# Mutating an antibody Fv against a CopG family regulator

The target is a CopG family transcriptional regulator from a Betaproteobacteria bacterium.

Target sequence: MNIGYVALTIPDDVVTWINGHFREIDRATAIGLLEDAVDEWDKPVEARLLRCLVIGARGDIDRLSDLVEELRIDNEDVILSGEYESRGGDLVKVRDLNEPLGDS

Starting Fv, numbered sequentially along each chain: VH: EVQLVQSGPELKKPGASVKVSCKASGYTKYFIYMNWVRQAPGQGLEWMGWIHVRTGEPTYADDFKGRFVFSLDTSVSTAYLQISSLKAEDTAVYYCERSSSPNNWGQGTLVTVSS VL: DIQVTQSPSSLSASVGDRVTITCITSTDVGYGLNWYQQKPGKVPKLLISGADILEPGVPSRFSGSGSGTDFTLTISSLQPEDVATYYCLQRYSYVDTFGQGTKVEIK

Co-folded model of the target and the binder:
Amino acid sequence: MNIGYVALTIPDDVVTWINGHFREIDRATAIGLLEDAVDEWDKPVEARLLRCLVIGARGDIDRLSDLVEELRIDNEDVILSGEYESRGGDLVKVRDLNEPLGDS
Amino acid sequence: EVQLVQSGPELKKPGASVKVSCKASGYTKYFIYMNWVRQAPGQGLEWMGWIHVRTGEPTYADDFKGRFVFSLDTSVSTAYLQISSLKAEDTAVYYCERSSSPNNWGQGTLVTVSS
Amino acid sequence: DIQVTQSPSSLSASVGDRVTITCITSTDVGYGLNWYQQKPGKVPKLLISGADILEPGVPSRFSGSGSGTDFTLTISSLQPEDVATYYCLQRYSYVDTFGQGTKVEIK
């Protein structure tokens, strides 16, 4: 698909997104959850997937936890949560998260 | 899958204390918060607060600061709610609840405070 | 202090009717609103998280919408097993708040 880089640590744009969108009390937990997920898998996690996790979570730490758990099973729902929205009952791709997150 | 099993019903007199347990089973690595929720007879749900499973740090809603204490024993995957100086208005069902999906509510523990 | 006002407090509808329940928050909570169902004699159950994300195993007749301060739970075609009290919960602040509940009955 796109040229994605394999994340060795949590990318700066993901950290910035967390700090802008998650409640202050949840930010350290959000980062730790992503770091644990990266450390636990046999293969490095693509930056795209980390972006999908935080976008799909919509600033909700419990939703982030659920998405990280889903990633252990299959990444399709995580990608759908991050890159797609439902419009008129159809899923429409609205973001390309191989690209770094912008200002927001 | 996480299951939450709570301790059985309690009948107490005013002024006593009670400790409700909530044992979690299943995969708990991404289990972030254990919430406590109260429901007085015939009333709605009240969020009491949570305890952070990884750090043990509790957070309480304003009405529950003081006599209500959340704690953990990670060696047995169990959360506790302790209520001291029980009052009649503490009579309620107390639920533990996982803050994320799906449906991880304990079965509830009825605490009855009666003279 | 985030106040959550849920309406109506009760409603009665026929099987097959479209049912709408609303929650309004005193402050913008983004998508930080969940919906719960509590059937008579049962423990509560999460239906919808993040305002509009249907939880696994929940029938597709349930949907959520809204963001910011105005939120709606919709049951597109009420069924007998949907008799319950429904609660919203805001969780974008440091302290969560349940709405007071909406009791749904069949006529």

Every structure and every effect on binding described here comes from computation, not from experiment.

## 1. Heavy Ile32 and Ser101

Changing heavy isoleucine 32 to leucine and serine 101 to lysine gives a far poorer predicted binder than the start, which remains the working design. Ile32 originally rests against target Thr29, and Ser101 makes a backbone hydrogen bond to target Asp66. The mutant cannot be placed reliably, so its own contacts are unknown.

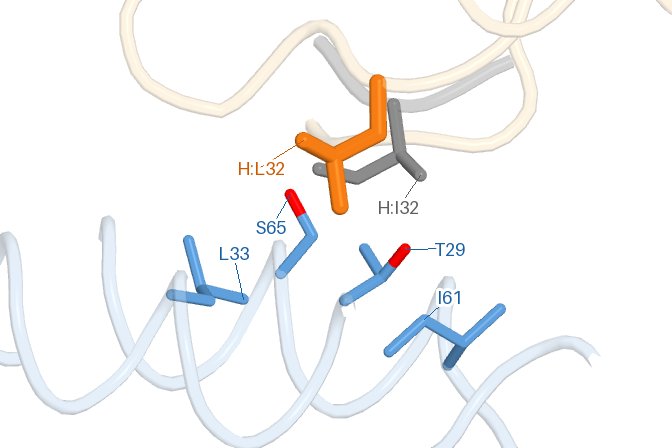
Heavy isoleucine 32 to leucine, overlaid on the earlier pose, with the old side chain gray, the new one orange, and target Thr29, Leu33, Ile61 and Ser65 blue. Throughout, dashed lines are the polar contacts of just the one model drawn; the text goes by what most predictions agree on, which may be fewer bonds.

## 2. Light Arg91, Tyr92 and Ser93

This mutant takes light arginine 91 to alanine, tyrosine 92 to tryptophan and serine 93 to aspartate, and ranks lower. Its pose is uncertain, but alanine cannot keep Arg91's salt bridge to target Asp62, which may contribute.

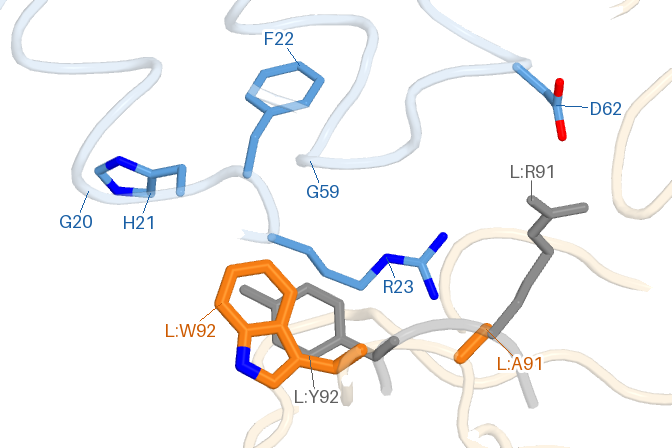
Light tyrosine 92 to tryptophan and arginine 91 to alanine, near target His21, Arg23 and Asp62.

## 3. Light Asp52 and Tyr94

Mutating light aspartate 52 to tryptophan and tyrosine 94 to histidine yields a poorer predicted binder. In the working design, Asp52 pairs with target Arg58, while Tyr94 hydrogen-bonds to target Glu24 and leans on Ile25. No dependable pose emerges, though losing the charge pair is a plausible cost.

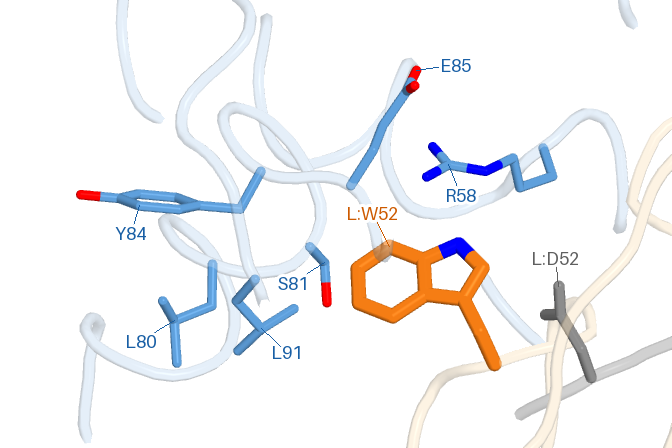
Light aspartate 52 to tryptophan, with target Arg58, Leu80 and Tyr84.

## 4. Light Tyr92 and Ser93

With light tyrosine 92 to leucine and serine 93 to glycine, the mutant ranks about the same and is not kept. Either side chain at 92 only grazes the target, and glycine preserves the backbone hydrogen bond to target Arg23. Some heavy-chain contacts shift, but neither original side chain seems essential.

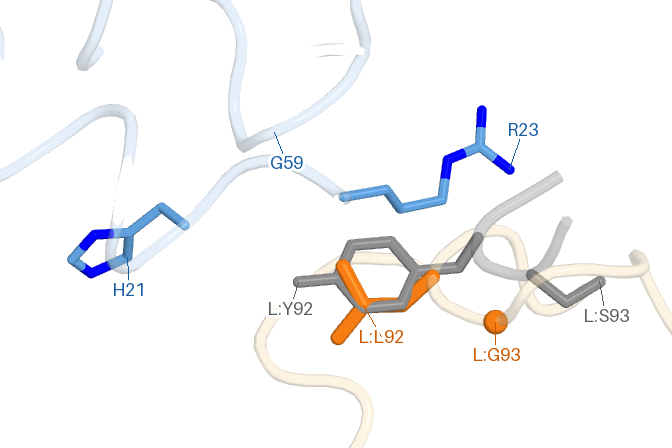
Light tyrosine 92 to leucine and serine 93 to glycine, beside target His21, Arg23 and Gly59.

## 5. Heavy Tyr33 and light Tyr31

Heavy tyrosine 33 to phenylalanine, paired with light tyrosine 31 to phenylalanine, ranks far lower. Each mutation removes just a hydroxyl. Heavy Tyr33 hydrogen-bonds to target Asp26, whereas light Tyr31 simply lies against target Arg58. The heavy hydroxyl is thus the likelier loss, although there is no trustworthy pose to check.

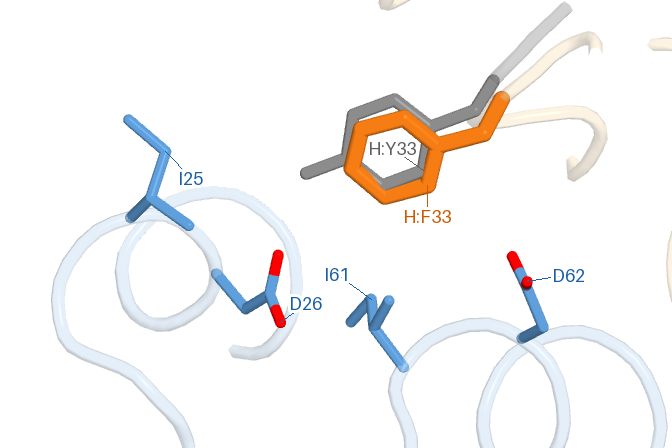
Heavy tyrosine 33 to phenylalanine, among target Ile25, Asp26, Ile61 and Asp62.

## 6. Heavy Ser99 and light Tyr94

Taking heavy serine 99 to glycine and light tyrosine 94 to phenylalanine makes a much poorer predicted binder. The original residues hydrogen-bond to target Asp62 and Glu24, respectively. Glycine might also loosen the heavy CDR3 loop, but the mutant's placement is too uncertain to tell.

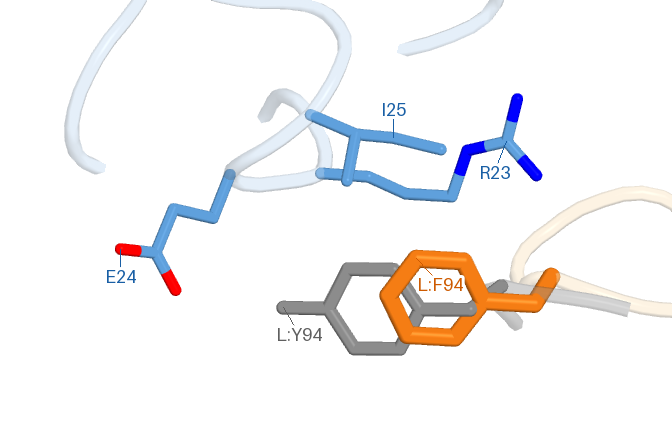
Light tyrosine 94 to phenylalanine, with target Arg23, Glu24 and Ile25.

## 7. Light Gly50 and Tyr94

The mutant combining light glycine 50 to arginine and tyrosine 94 to lysine ranks lower. Gly50 sits just within reach of target Arg58, so an arginine there could bring crowding and repulsion. Without a settled pose, that remains a guess.

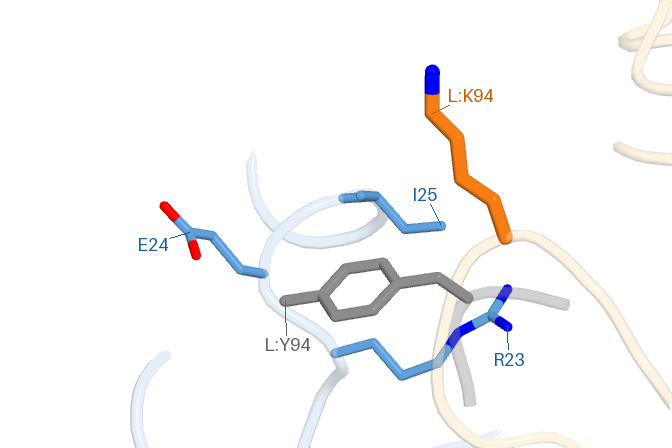
Light tyrosine 94 to lysine, with target Arg23, Glu24 and Ile25.

## 8. Heavy Ser100 and light Arg91

Heavy serine 100 to tyrosine plus light arginine 91 to glycine produces a far poorer predicted binder. Both original residues face an acidic patch: Ser100 hydrogen-bonds to target Asp66, and Arg91 pairs with target Asp62. The new pose is unclear, but removing a positive charge here probably hurts.

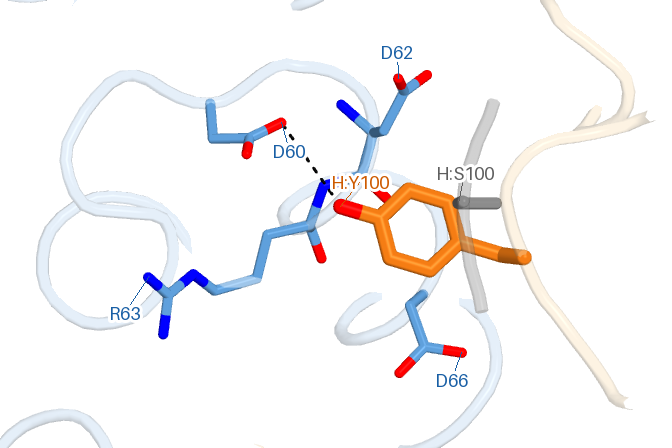
Heavy serine 100 to tyrosine, near target Asp60, Asp62, Arg63 and Asp66.

## 9. Heavy Ser100 and light Arg91 again

Changing heavy serine 100 to histidine and light arginine 91 to serine sends the ranking far lower. Again there is no reliable pose. Every mutant lacking Arg91 has fallen, suggesting that its salt bridge matters, though none changes it alone.

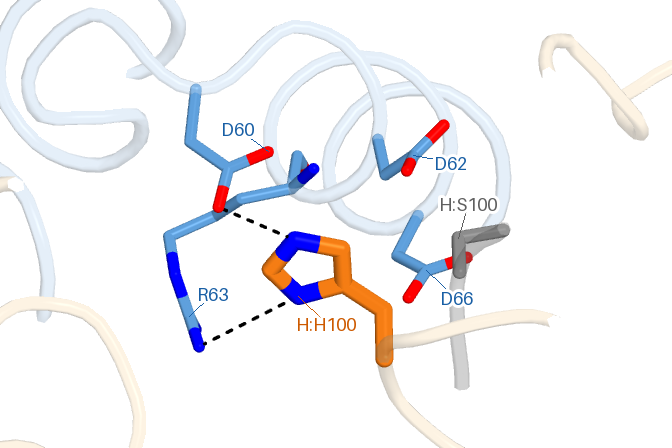
Heavy serine 100 to histidine, near target Asp60, Asp62, Arg63 and Asp66.

## 10. Heavy Tyr33, Arg54 and Ser100

Together, heavy tyrosine 33 to serine, arginine 54 to lysine and serine 100 to arginine rank far lower. Serine is probably too short to reach Tyr33's target partners, Asp26 and Ile61, and lysine may not reproduce Arg54's salt bridge to target Asp36. The mutant's contacts are unresolved.

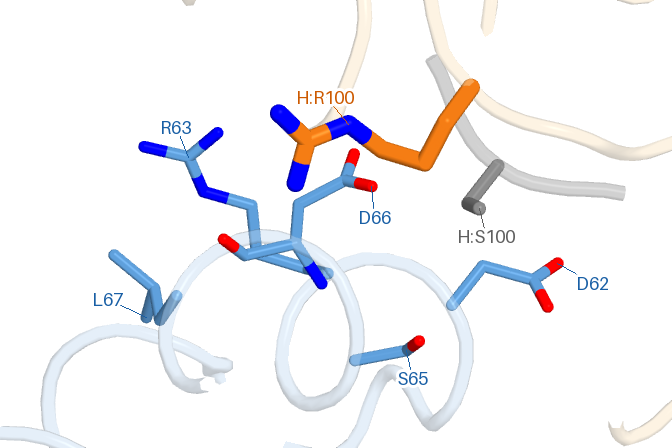
Heavy serine 100 to arginine, overlaid on the earlier pose, with target Asp62, Ser65 and Asp66.

## 11. Heavy Lys29 and light Tyr94

Mutating heavy lysine 29 to asparagine and light tyrosine 94 to phenylalanine gives a poorer predicted binder. It removes the charge that pairs with target Glu40 and the hydroxyl that bonds to target Glu24. With the pose in doubt, neither loss can be singled out.

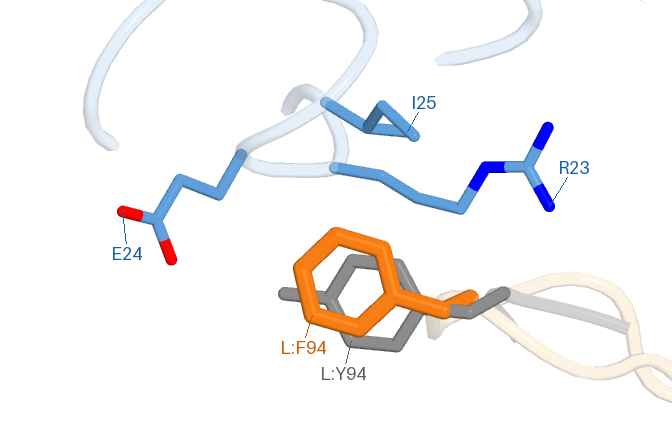
Light tyrosine 94 to phenylalanine, beside target Arg23, Glu24 and Ile25.

## 12. Heavy Tyr30, light Tyr31 and Asp52

This mutant carries heavy tyrosine 30 to glycine, light tyrosine 31 to glutamate and light aspartate 52 to alanine, and ranks much lower. Heavy Tyr30 normally nestles among target Leu33, Val68, Glu69 and Arg72, while both light residues hold target Arg58. No firm pose results, but both patches are likely weakened.

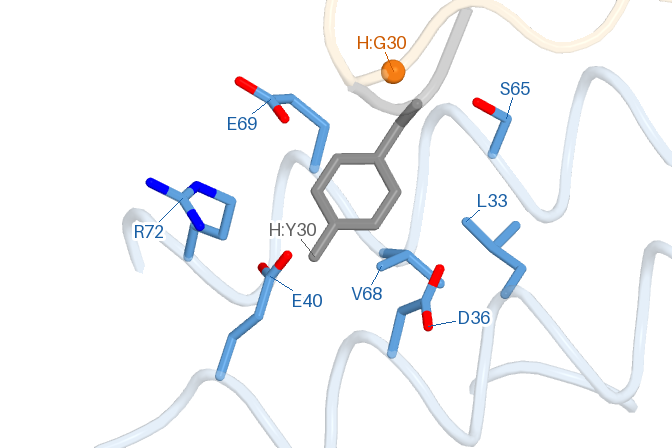
Heavy tyrosine 30 to glycine, overlaid on the earlier pose, with target Leu33, Val68, Glu69 and Arg72.

## 13. Heavy Arg98 and light Tyr94

Heavy arginine 98 to lysine with light tyrosine 94 to aspartate makes a far better predicted binder, which becomes the working design. Lys98 gives up the salt bridge to target Asp66, and Asp94 loses target Glu24 while still touching Ile25. Elsewhere, heavy Ile32 gains packing against target Ser65, and heavy Thr59 against target Ile25. The Fv may settle more snugly, but these contacts do not readily explain so large a gain.

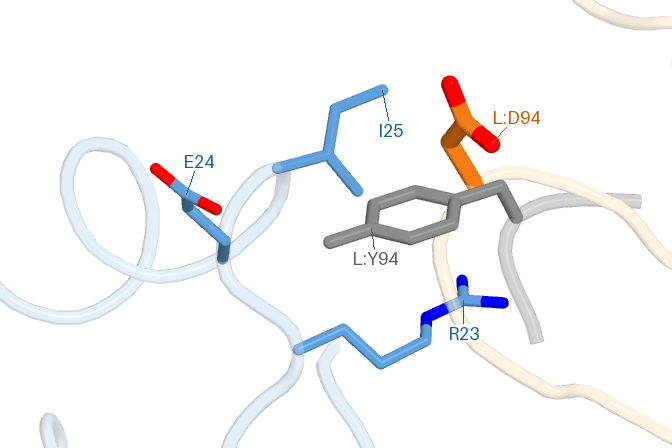
Light tyrosine 94 to aspartate, with target Arg23, Glu24 and Ile25.

## 14. Heavy Val53 and Ser100, light Asp96

With heavy valine 53 to isoleucine, heavy serine 100 to lysine and light aspartate 96 to glutamate, the mutant ranks higher, and all three mutations carry forward. Ser100 was only resting against target Asp62; the long, positive lysine adds salt bridges to target Asp66 and Glu69. It is the likeliest contributor, though not tested alone, since Ile53 makes no steady contact and Glu96 keeps an existing bridge to target Arg23. Light Arg91 also gains a backbone hydrogen bond to target Arg23, while heavy Ser99 loses its bond to Asp62.

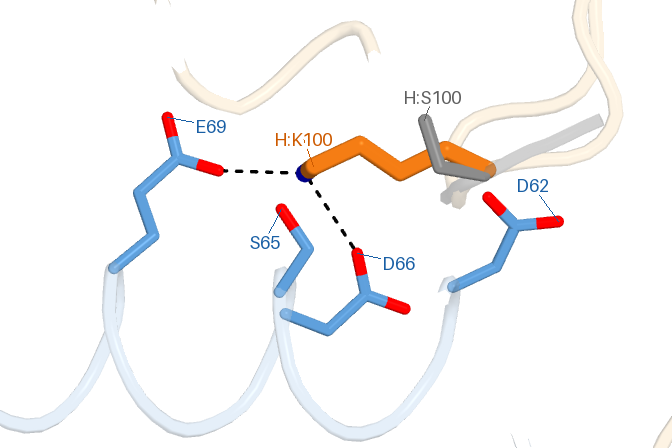
Heavy serine 100 to lysine, with target Asp62, Ser65, Asp66 and Glu69.

## 15. Heavy Tyr30 and Lys100, light Asp52

Taking heavy tyrosine 30 to histidine, heavy lysine 100 to asparagine and light aspartate 52 to tyrosine yields a poorer predicted binder. The smaller His30 loses target Leu33, Val68 and Arg72. Asn100 trades its salt bridges for hydrogen bonds, as does Tyr52 at target Arg58. Reduced packing and charge pairing may share the blame.

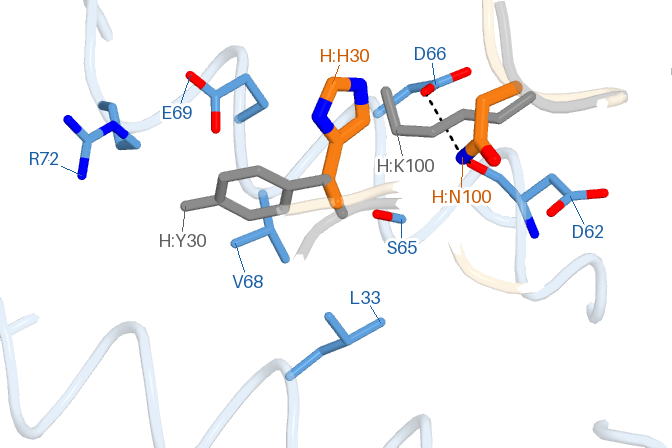
Heavy tyrosine 30 to histidine and lysine 100 to asparagine, with target Leu33, Asp62, Asp66 and Glu69.

## 16. Heavy Ser99 and light Ile53

Heavy serine 99 to aspartate, alongside light isoleucine 53 to threonine, ranks far lower. Asp99 puts a negative charge beside target Asp62, which serine only brushed. Thr53 replaces packing against target Arg63 with a hydrogen bond. Repulsion seems the likelier cause, but the mutations are not separated.

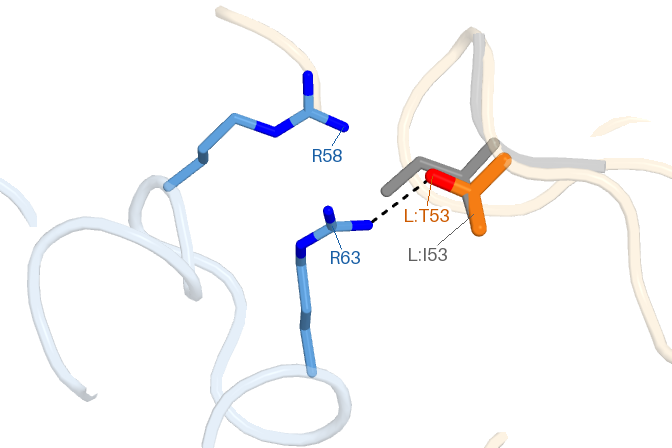
Light isoleucine 53 to threonine, with target Arg58 and Arg63.

## 17. Light Gly50 and Ala51

Changing light glycine 50 to alanine and alanine 51 to valine gives a better predicted binder, and both join the working design. Ala50 keeps the backbone hydrogen bond to target Arg58 and now packs against that residue, as does light Ile53. Val51 has no lasting target contact, so any help from it is presumably through loop shape.

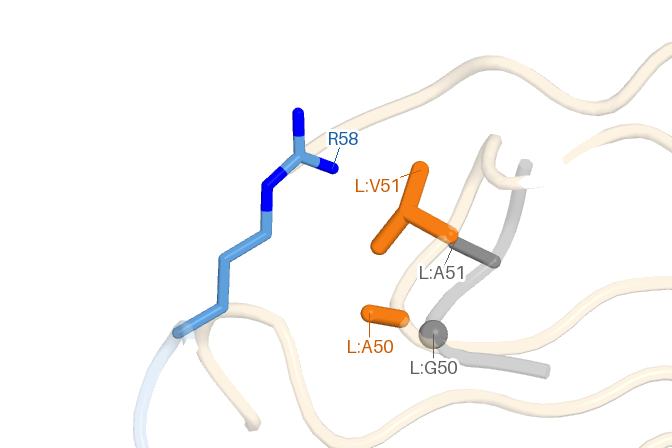
Light glycine 50 to alanine and alanine 51 to valine, with target Arg58.

## 18. Heavy Lys29 and Lys100

Mutating heavy lysine 29 to serine and lysine 100 to asparagine leaves the ranking essentially unchanged, and the working design stands. Salt bridges to target Glu40, Asp66 and Glu69 disappear, but Asn100 hydrogen-bonds to target Ser65, Asp66 and the backbone of Asp62. Well-placed neutral bonds may compensate for the lost charges.

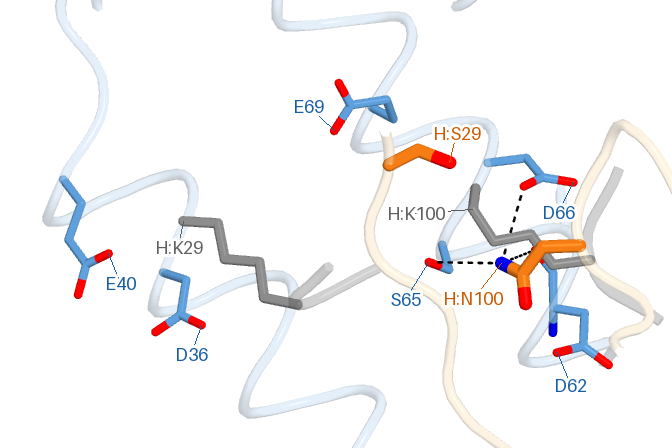
Heavy lysine 100 to asparagine and lysine 29 to serine, with target Glu40, Asp62, Ser65, Asp66 and Glu69.

## What this target wants

The best design is mutant 17, a far better predicted binder than the start. It carries heavy Ile53, Lys98 and Lys100, and light Ala50, Val51, Asp94 and Glu96.

Final sequence: VH: EVQLVQSGPELKKPGASVKVSCKASGYTKYFIYMNWVRQAPGQGLEWMGWIHIRTGEPTYADDFKGRFVFSLDTSVSTAYLQISSLKAEDTAVYYCEKSKSPNNWGQGTLVTVSS VL: DIQVTQSPSSLSASVGDRVTITCITSTDVGYGLNWYQQKPGKVPKLLISAVDILEPGVPSRFSGSGSGTDFTLTISSLQPEDVATYYCLQRYSDVETFGQGTKVEIK

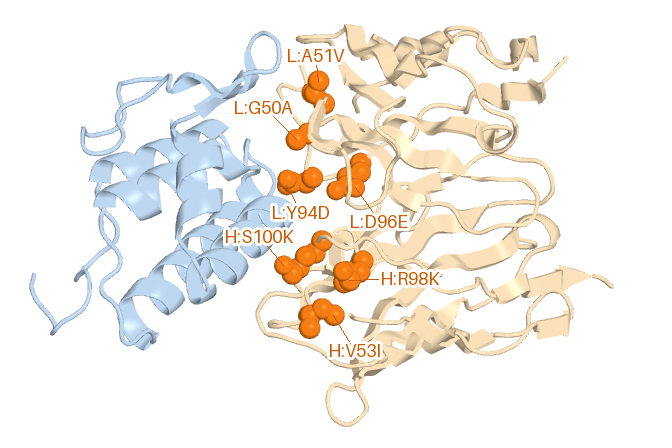
The final complex, with the target pale blue, the binder pale orange and side chains that differ from the start as orange spheres.

Because mutations always come in groups, each position's role is an inference. On the heavy chain, the predictions favor a large aromatic at 30 against target Leu33 and Val68, and a tyrosine at 33 whose hydroxyl reaches target Asp26. The target's acidic Asp62, Asp66 and Glu69 suit arginine at light 91 and lysine at heavy 100, where a hydrogen-bonding asparagine also appears workable.

On the light chain, they favor acids at 52 and 96 opposite target Arg58 and Arg23, with a small alanine at 50 packing against Arg58. Aspartate at light 94 is favored in combination with lysine at heavy 98.

The predictions argue against an acid at heavy 99, arginine at light 50, and tyrosine, histidine or arginine at heavy 100. They also discourage trimming heavy Tyr30, heavy Tyr33 or light Arg91.